The starting design is a 94-residue minibinder that sets two helices and the loop between them against nucleoredoxin-like protein 2 from Neoheterodontei. Every structure and outcome here is a computed view of that interface, with nothing measured in a lab.

Target sequence: MDLFRDKYLFTKEYYEKKVVTPDEETLTQQLNLTNFDKKPDVKPEDQEVPGRVLGHVALDEKLVGLYFSAGWCPPCQQFTPLLCDLYDELLNRKANFEVVFLSFDRTADEMEKYFMIKHRSWLALPNDDPFKDELKMKYNVTAVPKLIIVSRGGEVVTAKGRKEVQDKGVIAFRNWQQAAATLEAKQQALGNTETTAASGDGAEKALEGLTTENET

Starting design: MSPRERLKEIARQMRESGVGNKYNKEELKNFVIGEVYFEFDDASEEELFEVAKEFKRAALEDALQDGKYTEEELEEDLRELERRFKEFLRRERQ

Computed backbone of the complex, before any changes:
Amino acid sequence: MDLFRDKYLFTKEYYEKKVVTPDEETLTQQLNLTNFDKKPDVKPEDQEVPGRVLGHVALDEKLVGLYFSAGWCPPCQQFTPLLCDLYDELLNRKANFEVVFLSFDRTADEMEKYFMIKHRSWLALPNDDPFKDELKMKYNVTAVPKLIIVSRGGEVVTAKGRKEVQDKGVIAFRNWQQAAATLEAKQQALGNTETTAASGDGAEKALEGLTTENET
Amino acid sequence: MSPRERLKEIARQMRESGVGNKYNKEELKNFVIGEVYFEFDDASEEELFEVAKEFKRAALEDALQDGKYTEEELEEDLRELERRFKEFLRRERQ
């Protein structure tokens, strides 16, 4: 997914390691010195970090729920379980769906507690990552909870995911798949129209076809 | 549960968690607008503003009783809430 190209996302596994805070057992860092000697051309940011993934790899070919949420928010506390129920069902079906949590919590510690206790095995953006503010602006998110379903290109399938999950549960996913397919067909037709318009007269035909398909 | 009943329940939960401890004034304003619009997205502006004022007052009921928030502060905030909701609706209902 190009929206998260070269962005790191994080699972619960990452935060489990982070919760195991350093104590006298920072002797584990001595093993890192040994690894440093053995891998001199590995930069610290390129080391394997348990639970850290590249966003565009992890989200490849999936519908993605951008979940803007905060643990202190009462409607988030009401909605998160519904999203978890949907996620569990979709995992059981091996559906191509993923959630990215975008926190409105005040601190990283609050975000991590909420994520670890109330969320599922999906992905999170770090609380202090400035890309969160870019996504907030891009999708005009002013309050939480907000669930925005995006296609693999980052285009909005629906900005009303919260209500659709609440009203329809797992049926919402089927509707999202249909809407995503319609978006892809429109973009292919527009690409064909631009190619055909360069060759002739395809714009009016493609627009008529797109209008008919959008009626569903 | 009706949209008004859902907002009443959210207001009750906000009172229990301590609204003033968790929201600054701007965040609370955005939250109220967002939740009211979520529940009443097709309603008239008059109904939206009435529901928003009712919801915000209900959320702050304990803070008013405790003297942490005055009636004068609330009335000023409700006027600003309406102004901001009007701006929000212009964008959402273009």

From the binder's first helix, I10 and Q13 rest on the target's P75 and P74, respectively. In the loop, K22 and Y23 lie against the target's W72. The second helix pairs E27 with the target's R106, places F31 and E35 on P75, and sets F38 against the target's R162, K163 and Q166. Each variant is built on and compared with the reference, the best design so far.

The first variant combines R6E, at a first-helix position with no steady target contact, and E27Y, which replaces the salt bridge partner of the target's R106. When the pair is modeled, the complex is strongly destabilized, and no reliable pose emerges. Losing the charge pair may contribute, but the two substitutions cannot be separated.

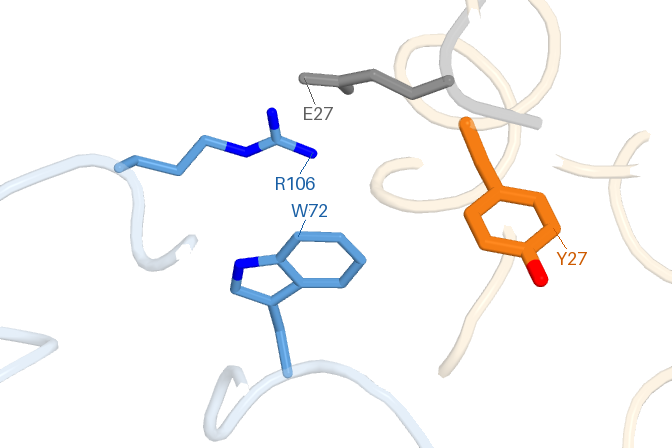
E27Y near the target's W72 and R106, laid onto the earlier pose, with the old side chain gray, the new one orange and target residues blue. These views use one predicted model apiece and draw its polar contacts as dashes; the text follows the consensus of the predictions, so the two can differ.

K22W replaces the loop lysine that lies on the target's W72 and hydrogen-bonds through its backbone to R106. As far as predicted binding goes, it is detrimental. Tryptophan keeps both interactions and also reaches the target's P74, so the contacts do not explain the loss.

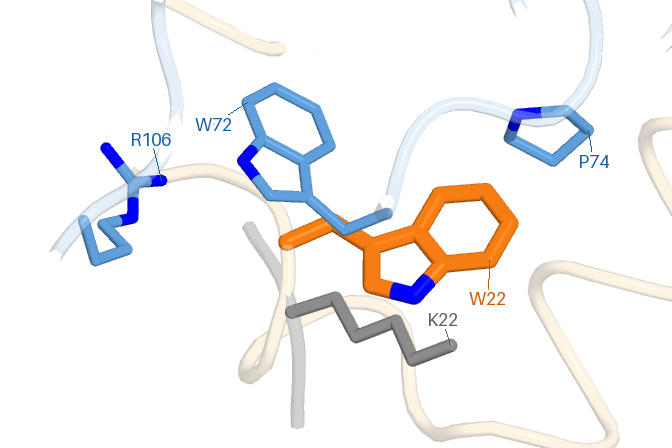
K22W with the target's W72, P74 and R106.

F38D puts a small acid in place of the ring that sits against the target's R162, K163 and Q166. My read of the prediction is a probable loss in affinity. Aspartate forms salt bridges with the target's K146 and R162, but the pose shifts, and the binder's Q13 and E35 come off the target's prolines. Charge pairing seems a poor trade for a ring lying along the hydrocarbon stems of these long side chains.

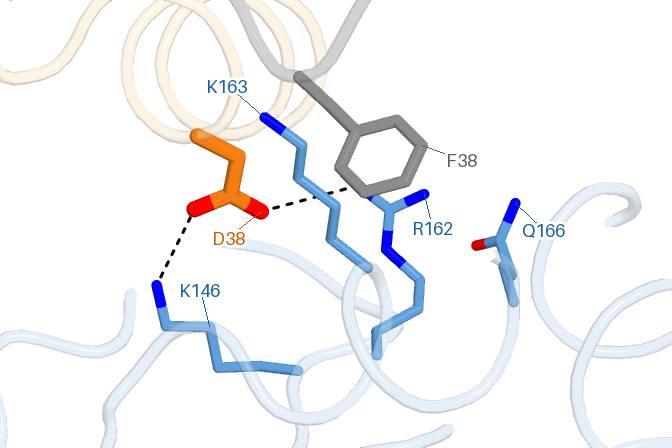
F38D with the target's K146, R162, K163 and Q166.

E35I changes a second-helix glutamate that both touches the target's P75 and forms a salt bridge with R162. The model suggests it may leave the binder far less potent than the reference. No dependable pose is found. Isoleucine could plausibly cover a proline, but it offers arginine no polar partner, which may be the problem.

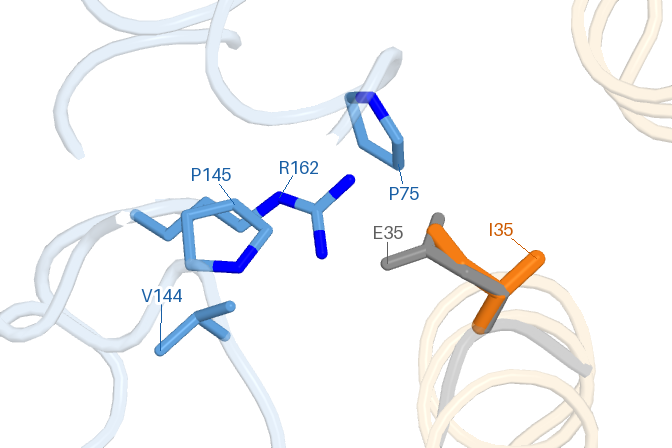
E35I laid onto the earlier pose, with the target's P75, V144, P145 and R162.

G34E adds a side chain to the second helix where glycine makes no steady contact. In the model, the complex is greatly stabilized. Glutamate hydrogen-bonds to the target's T142, lies against A143 and forms a salt bridge with K146. It probably fills an unused site with a suitable charge, and replacing glycine may also steady the helix. This variant becomes the reference.

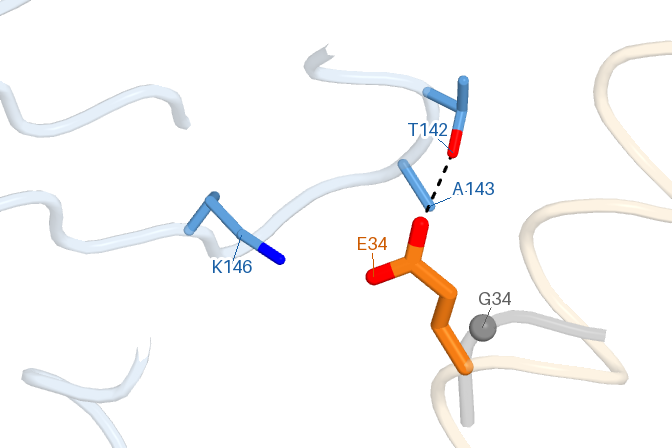
G34E with the target's T142, A143 and K146.

V19A trims a loop residue that has no consistent contact with the target. For predicted binding, the substitution is about neutral. Alanine settles against the target's W72 and P74, and the binder's K22 and Y23 gain polar contacts, while E34 loses its hold on T142 and A143. These changes may cancel, and V19 stays.

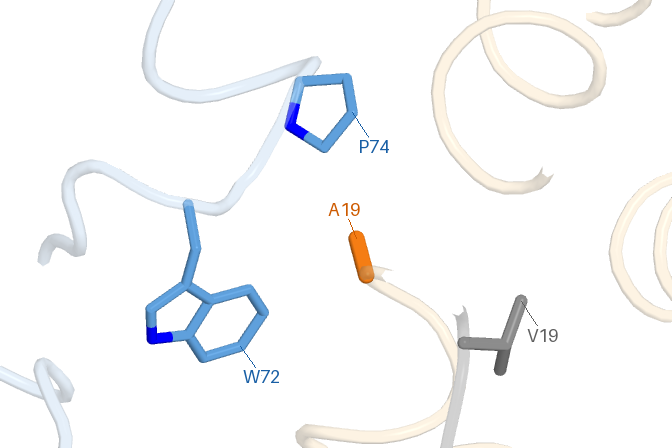
V19A with the target's W72 and P74, the old binder laid onto the new pose.

K22Y and F38Y place tyrosines at both ends of the interface, replacing the lysine on the target's W72 and the phenylalanine on R162, K163 and Q166. I read the prediction as a likely drop in affinity. Y22 lies on the target's W72 and R106 without the backbone hydrogen bond, and Y38 adds a hydrogen bond to Q166. The pose shifts and the binder's E27 loses its salt bridge, which may outweigh that addition, though either tyrosine could be responsible.

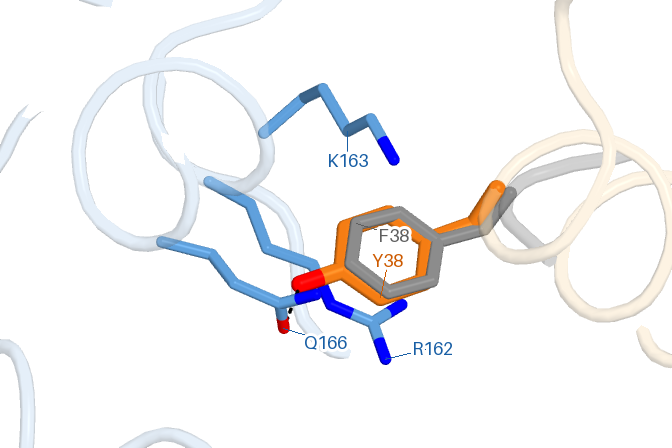
F38Y with the target's R162, K163 and Q166.

K22L alters the same contact with the target's W72, while F31E replaces a second-helix ring resting on P75. Together they may render the binder much less potent, according to the model, which cannot place it with confidence. Pressing a carboxylate against a nonpolar proline is a plausible cost, but the leucine's share is unknown.

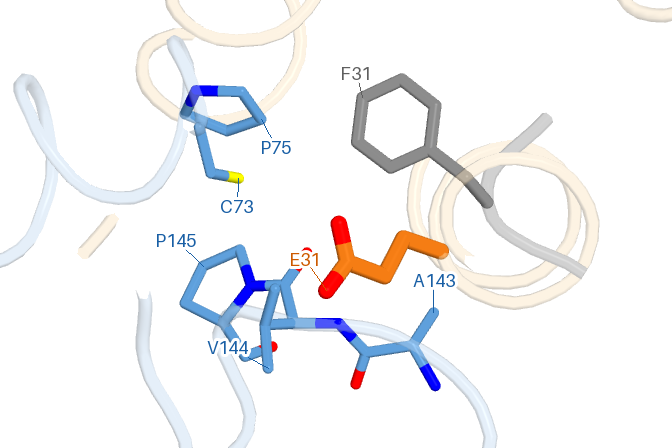
F31E laid onto the earlier pose, with the target's C73, P75, A143, V144 and P145.

E27H removes the acid paired with the target's R106, and F38P removes the ring on R162, K163 and Q166. Modeled together, they severely destabilize the complex and leave no trustworthy pose. Histidine cannot supply the negative charge, and proline lacks the amide hydrogen a helix normally uses, so either could do harm.

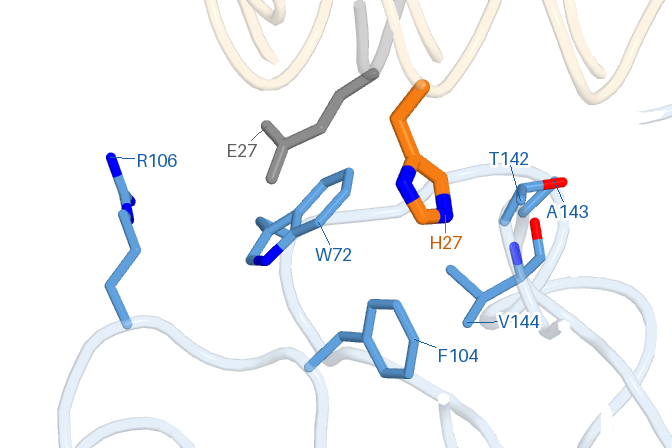
E27H with the target's W72, F104, R106, T142, A143 and V144.

Y23D replaces the loop ring on the target's W72, and E35Q neutralizes the glutamate that meets P75 and R162. Where predicted binding is concerned, the combination is highly detrimental. Q35 stays on P75 and hydrogen-bonds to the target's R162 and the V144 backbone. D23 makes no steady contact, and the binder's K22 and E27 also let go of W72 and R106. That pattern suggests the loop needs its ring, although the lost charge at position 35 may matter too.

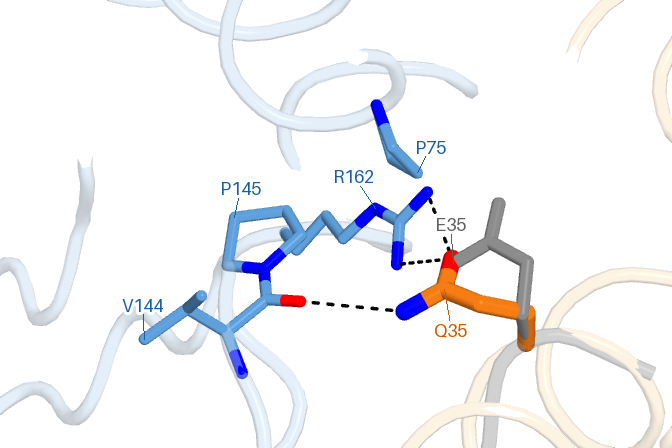
E35Q with the target's P75, V144, P145 and R162.

F38R swaps the ring on the target's R162, K163 and Q166 for a long, positive side chain. My reading of the model is probably a large loss in affinity. No reliable pose results, perhaps because the new arginine is repelled by the two basic residues it would face.

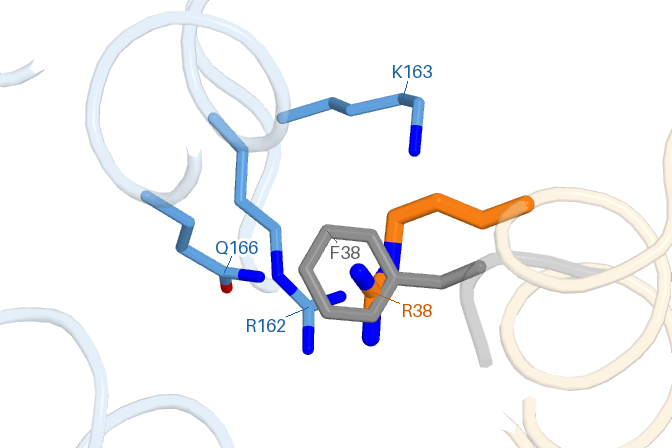
F38R with the target's R162, K163 and Q166.

E34D shortens the acid that reaches the target's T142, A143 and K146, and F38L puts an aliphatic group against the R162 patch. The computed result is a binder that may be far less potent. D34 only grazes A143, and L38 keeps R162 and K163 but misses Q166. Both seem to fall short of their partners, so neither can take the blame alone.

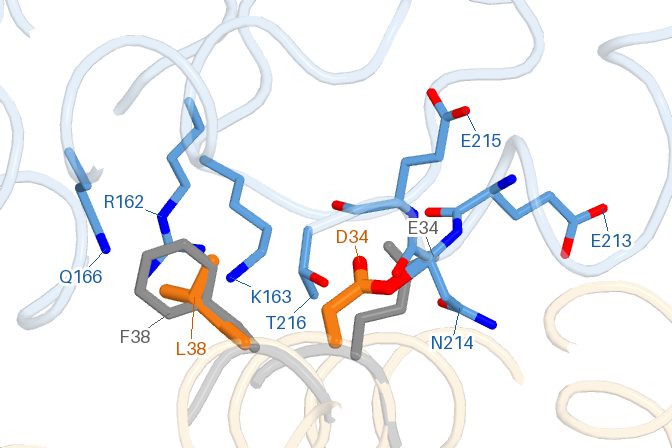
F38L and E34D with the target's R162, K163, Q166 and E213 to T216, the old binder laid onto the new pose.

K22N shortens the loop residue on the target's W72, and F38M exchanges the ring on R162, K163 and Q166 for a flexible chain. When both are modeled, the complex is heavily destabilized. N22 touches W72 and hydrogen-bonds to R106, and M38 retains all three neighbors. Elsewhere, the binder's E27 loses its salt bridge and E34 leaves the target's T142 and A143, while Y23 and N30 gain contacts in that area. The rearrangement may be the cost, but its source is unclear.

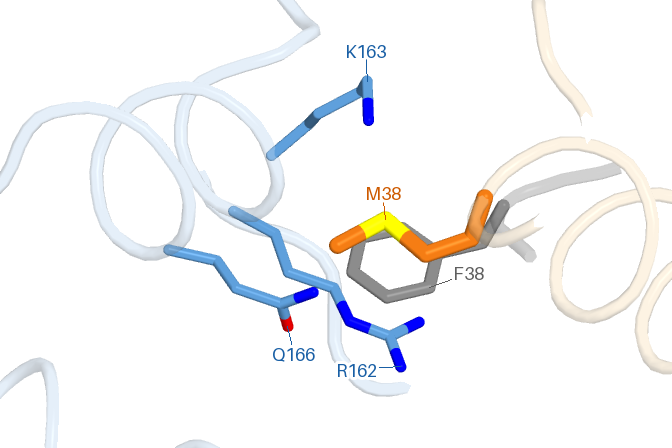
F38M with the target's R162, K163 and Q166.

F38Q tries a neutral amide in place of the ring on the target's R162, K163 and Q166. In terms of predicted binding, it is detrimental. Glutamine keeps R162, K163 and the backbone hydrogen bond to K163, but loses Q166. A narrower, more polar side chain probably covers this surface less well.

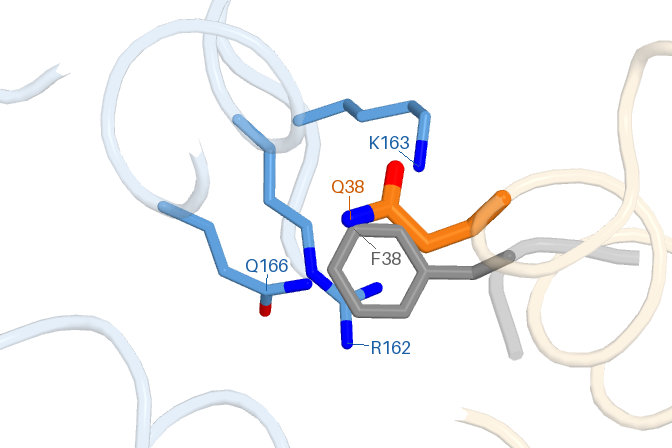
F38Q with the target's R162, K163 and Q166.

Y23F removes the hydroxyl from the ring on the target's W72, and D41E lengthens a loop acid that only brushes K163. From the prediction, I expect no real difference in affinity. F23 still lies on W72, and E41 forms a salt bridge with the target's K160. The ring seems sufficient at position 23, and the new bridge brings no evident benefit. Neither substitution is kept.

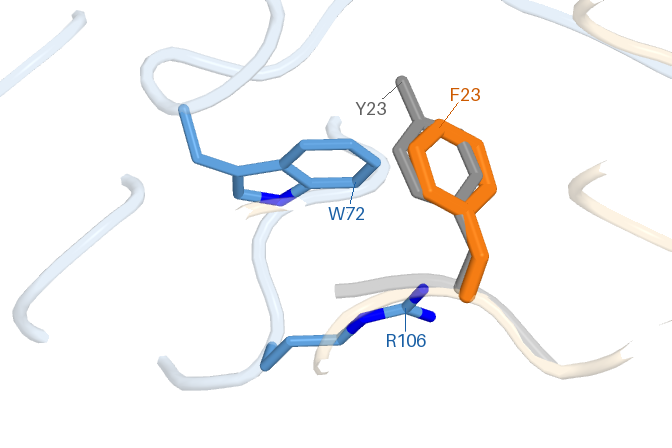
Y23F with the target's W72 and R106.

E27N replaces the acid paired with the target's R106 with a shorter, neutral amide. The model indicates that it may make the binder less potent. N27 turns to the target's W72, A143 and the V144 backbone as the pose shifts. The binder's K22 and Q13 lose their usual contacts, and its R6 comes close to the target's like-charged R162. The glutamate therefore seems to help keep the binder in register.

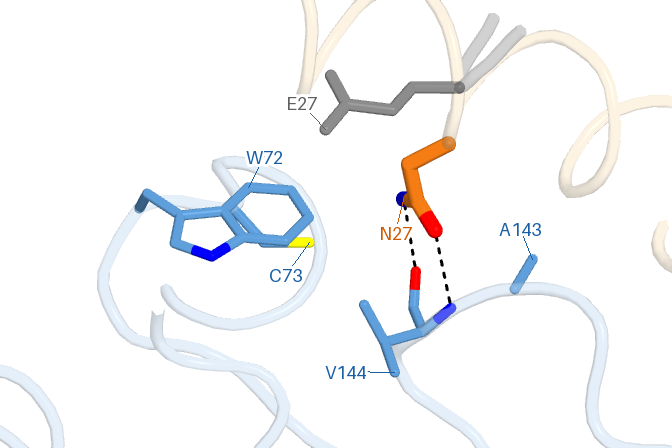
E27N with the target's W72, C73, A143 and V144, the old binder laid onto the new pose.

K22Q neutralizes the loop residue on the target's W72, and F38H puts a smaller, polar ring against R162, K163 and Q166. With both modeled, the complex is destabilized. Q22 preserves the lysine's contacts, while H38 hydrogen-bonds to R162 and Q166 but no longer lies against Q166. Reduced nonpolar coverage is a possible reason, though the histidine is not tested alone.

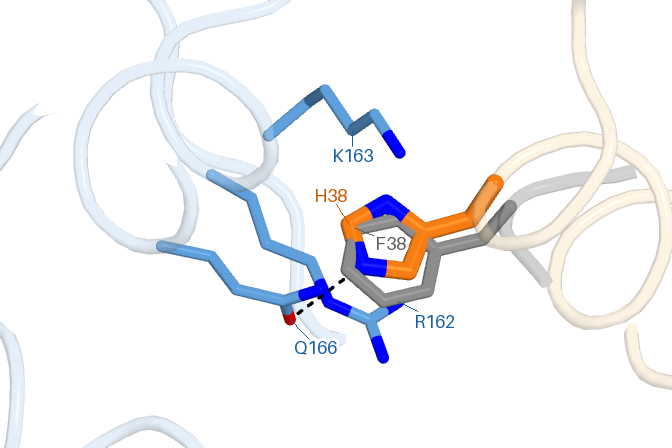
F38H with the target's R162, K163 and Q166.

I10F enlarges the first-helix residue on the target's P75, and K22N replaces the lysine that meets W72 and R106. As far as predicted binding goes, the pair is beneficial. F10 spreads across the target's P74, P75 and Q78, while N22 stays on W72 and hydrogen-bonds to R106. Aromatic rings stack well on prolines, which could explain the gain, but neither substitution is isolated. Both are carried forward.

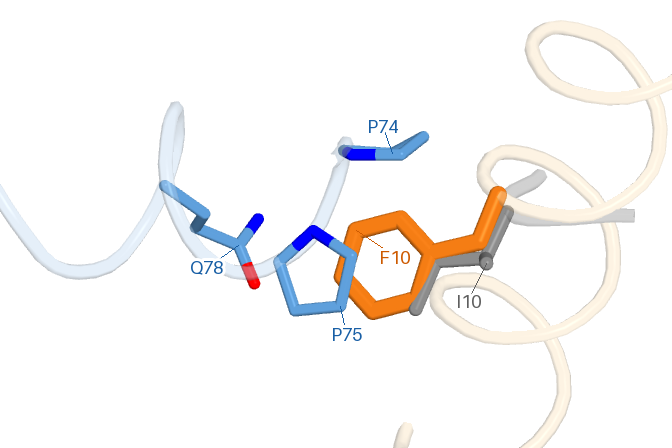
I10F with the target's P74, P75 and Q78.

The best design overall carries I10F, K22N and G34E. It is predicted to bind far better than the start, with a confidently modeled interface.

Final design: MSPRERLKEFARQMRESGVGNNYNKEELKNFVIEEVYFEFDDASEEELFEVAKEFKRAALEDALQDGKYTEEELEEDLRELERRFKEFLRRERQ

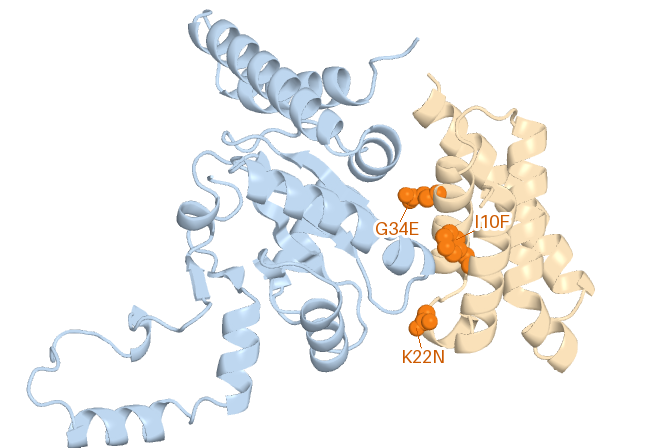
The whole final complex, with the target pale blue, the binder pale orange and side chains that differ from the start as orange spheres.

The predictions favor aromatic cover at three sites: binder F10 and F31 on the target's prolines, tyrosine or phenylalanine at position 23 on W72, and F38 across R162, K163 and Q166. Every variant that replaces F38 fares worse, even those adding hydrogen bonds or salt bridges.

They also favor well-placed glutamates. Binder E34, reaching the target's T142 and A143, gives the clearest single gain, and E35 serves both P75 and R162. E27 appears worth keeping, although its bridge to R106 is not among the final design's contacts. Position 22 accommodates lysine or, alongside F10, asparagine. The modeled results argue against bulky rings at 22, acids at 23 or 31, a shorter acid at 34, isoleucine at 35, and positive charge or proline at 38, with the caution that several of these appear only in pairs.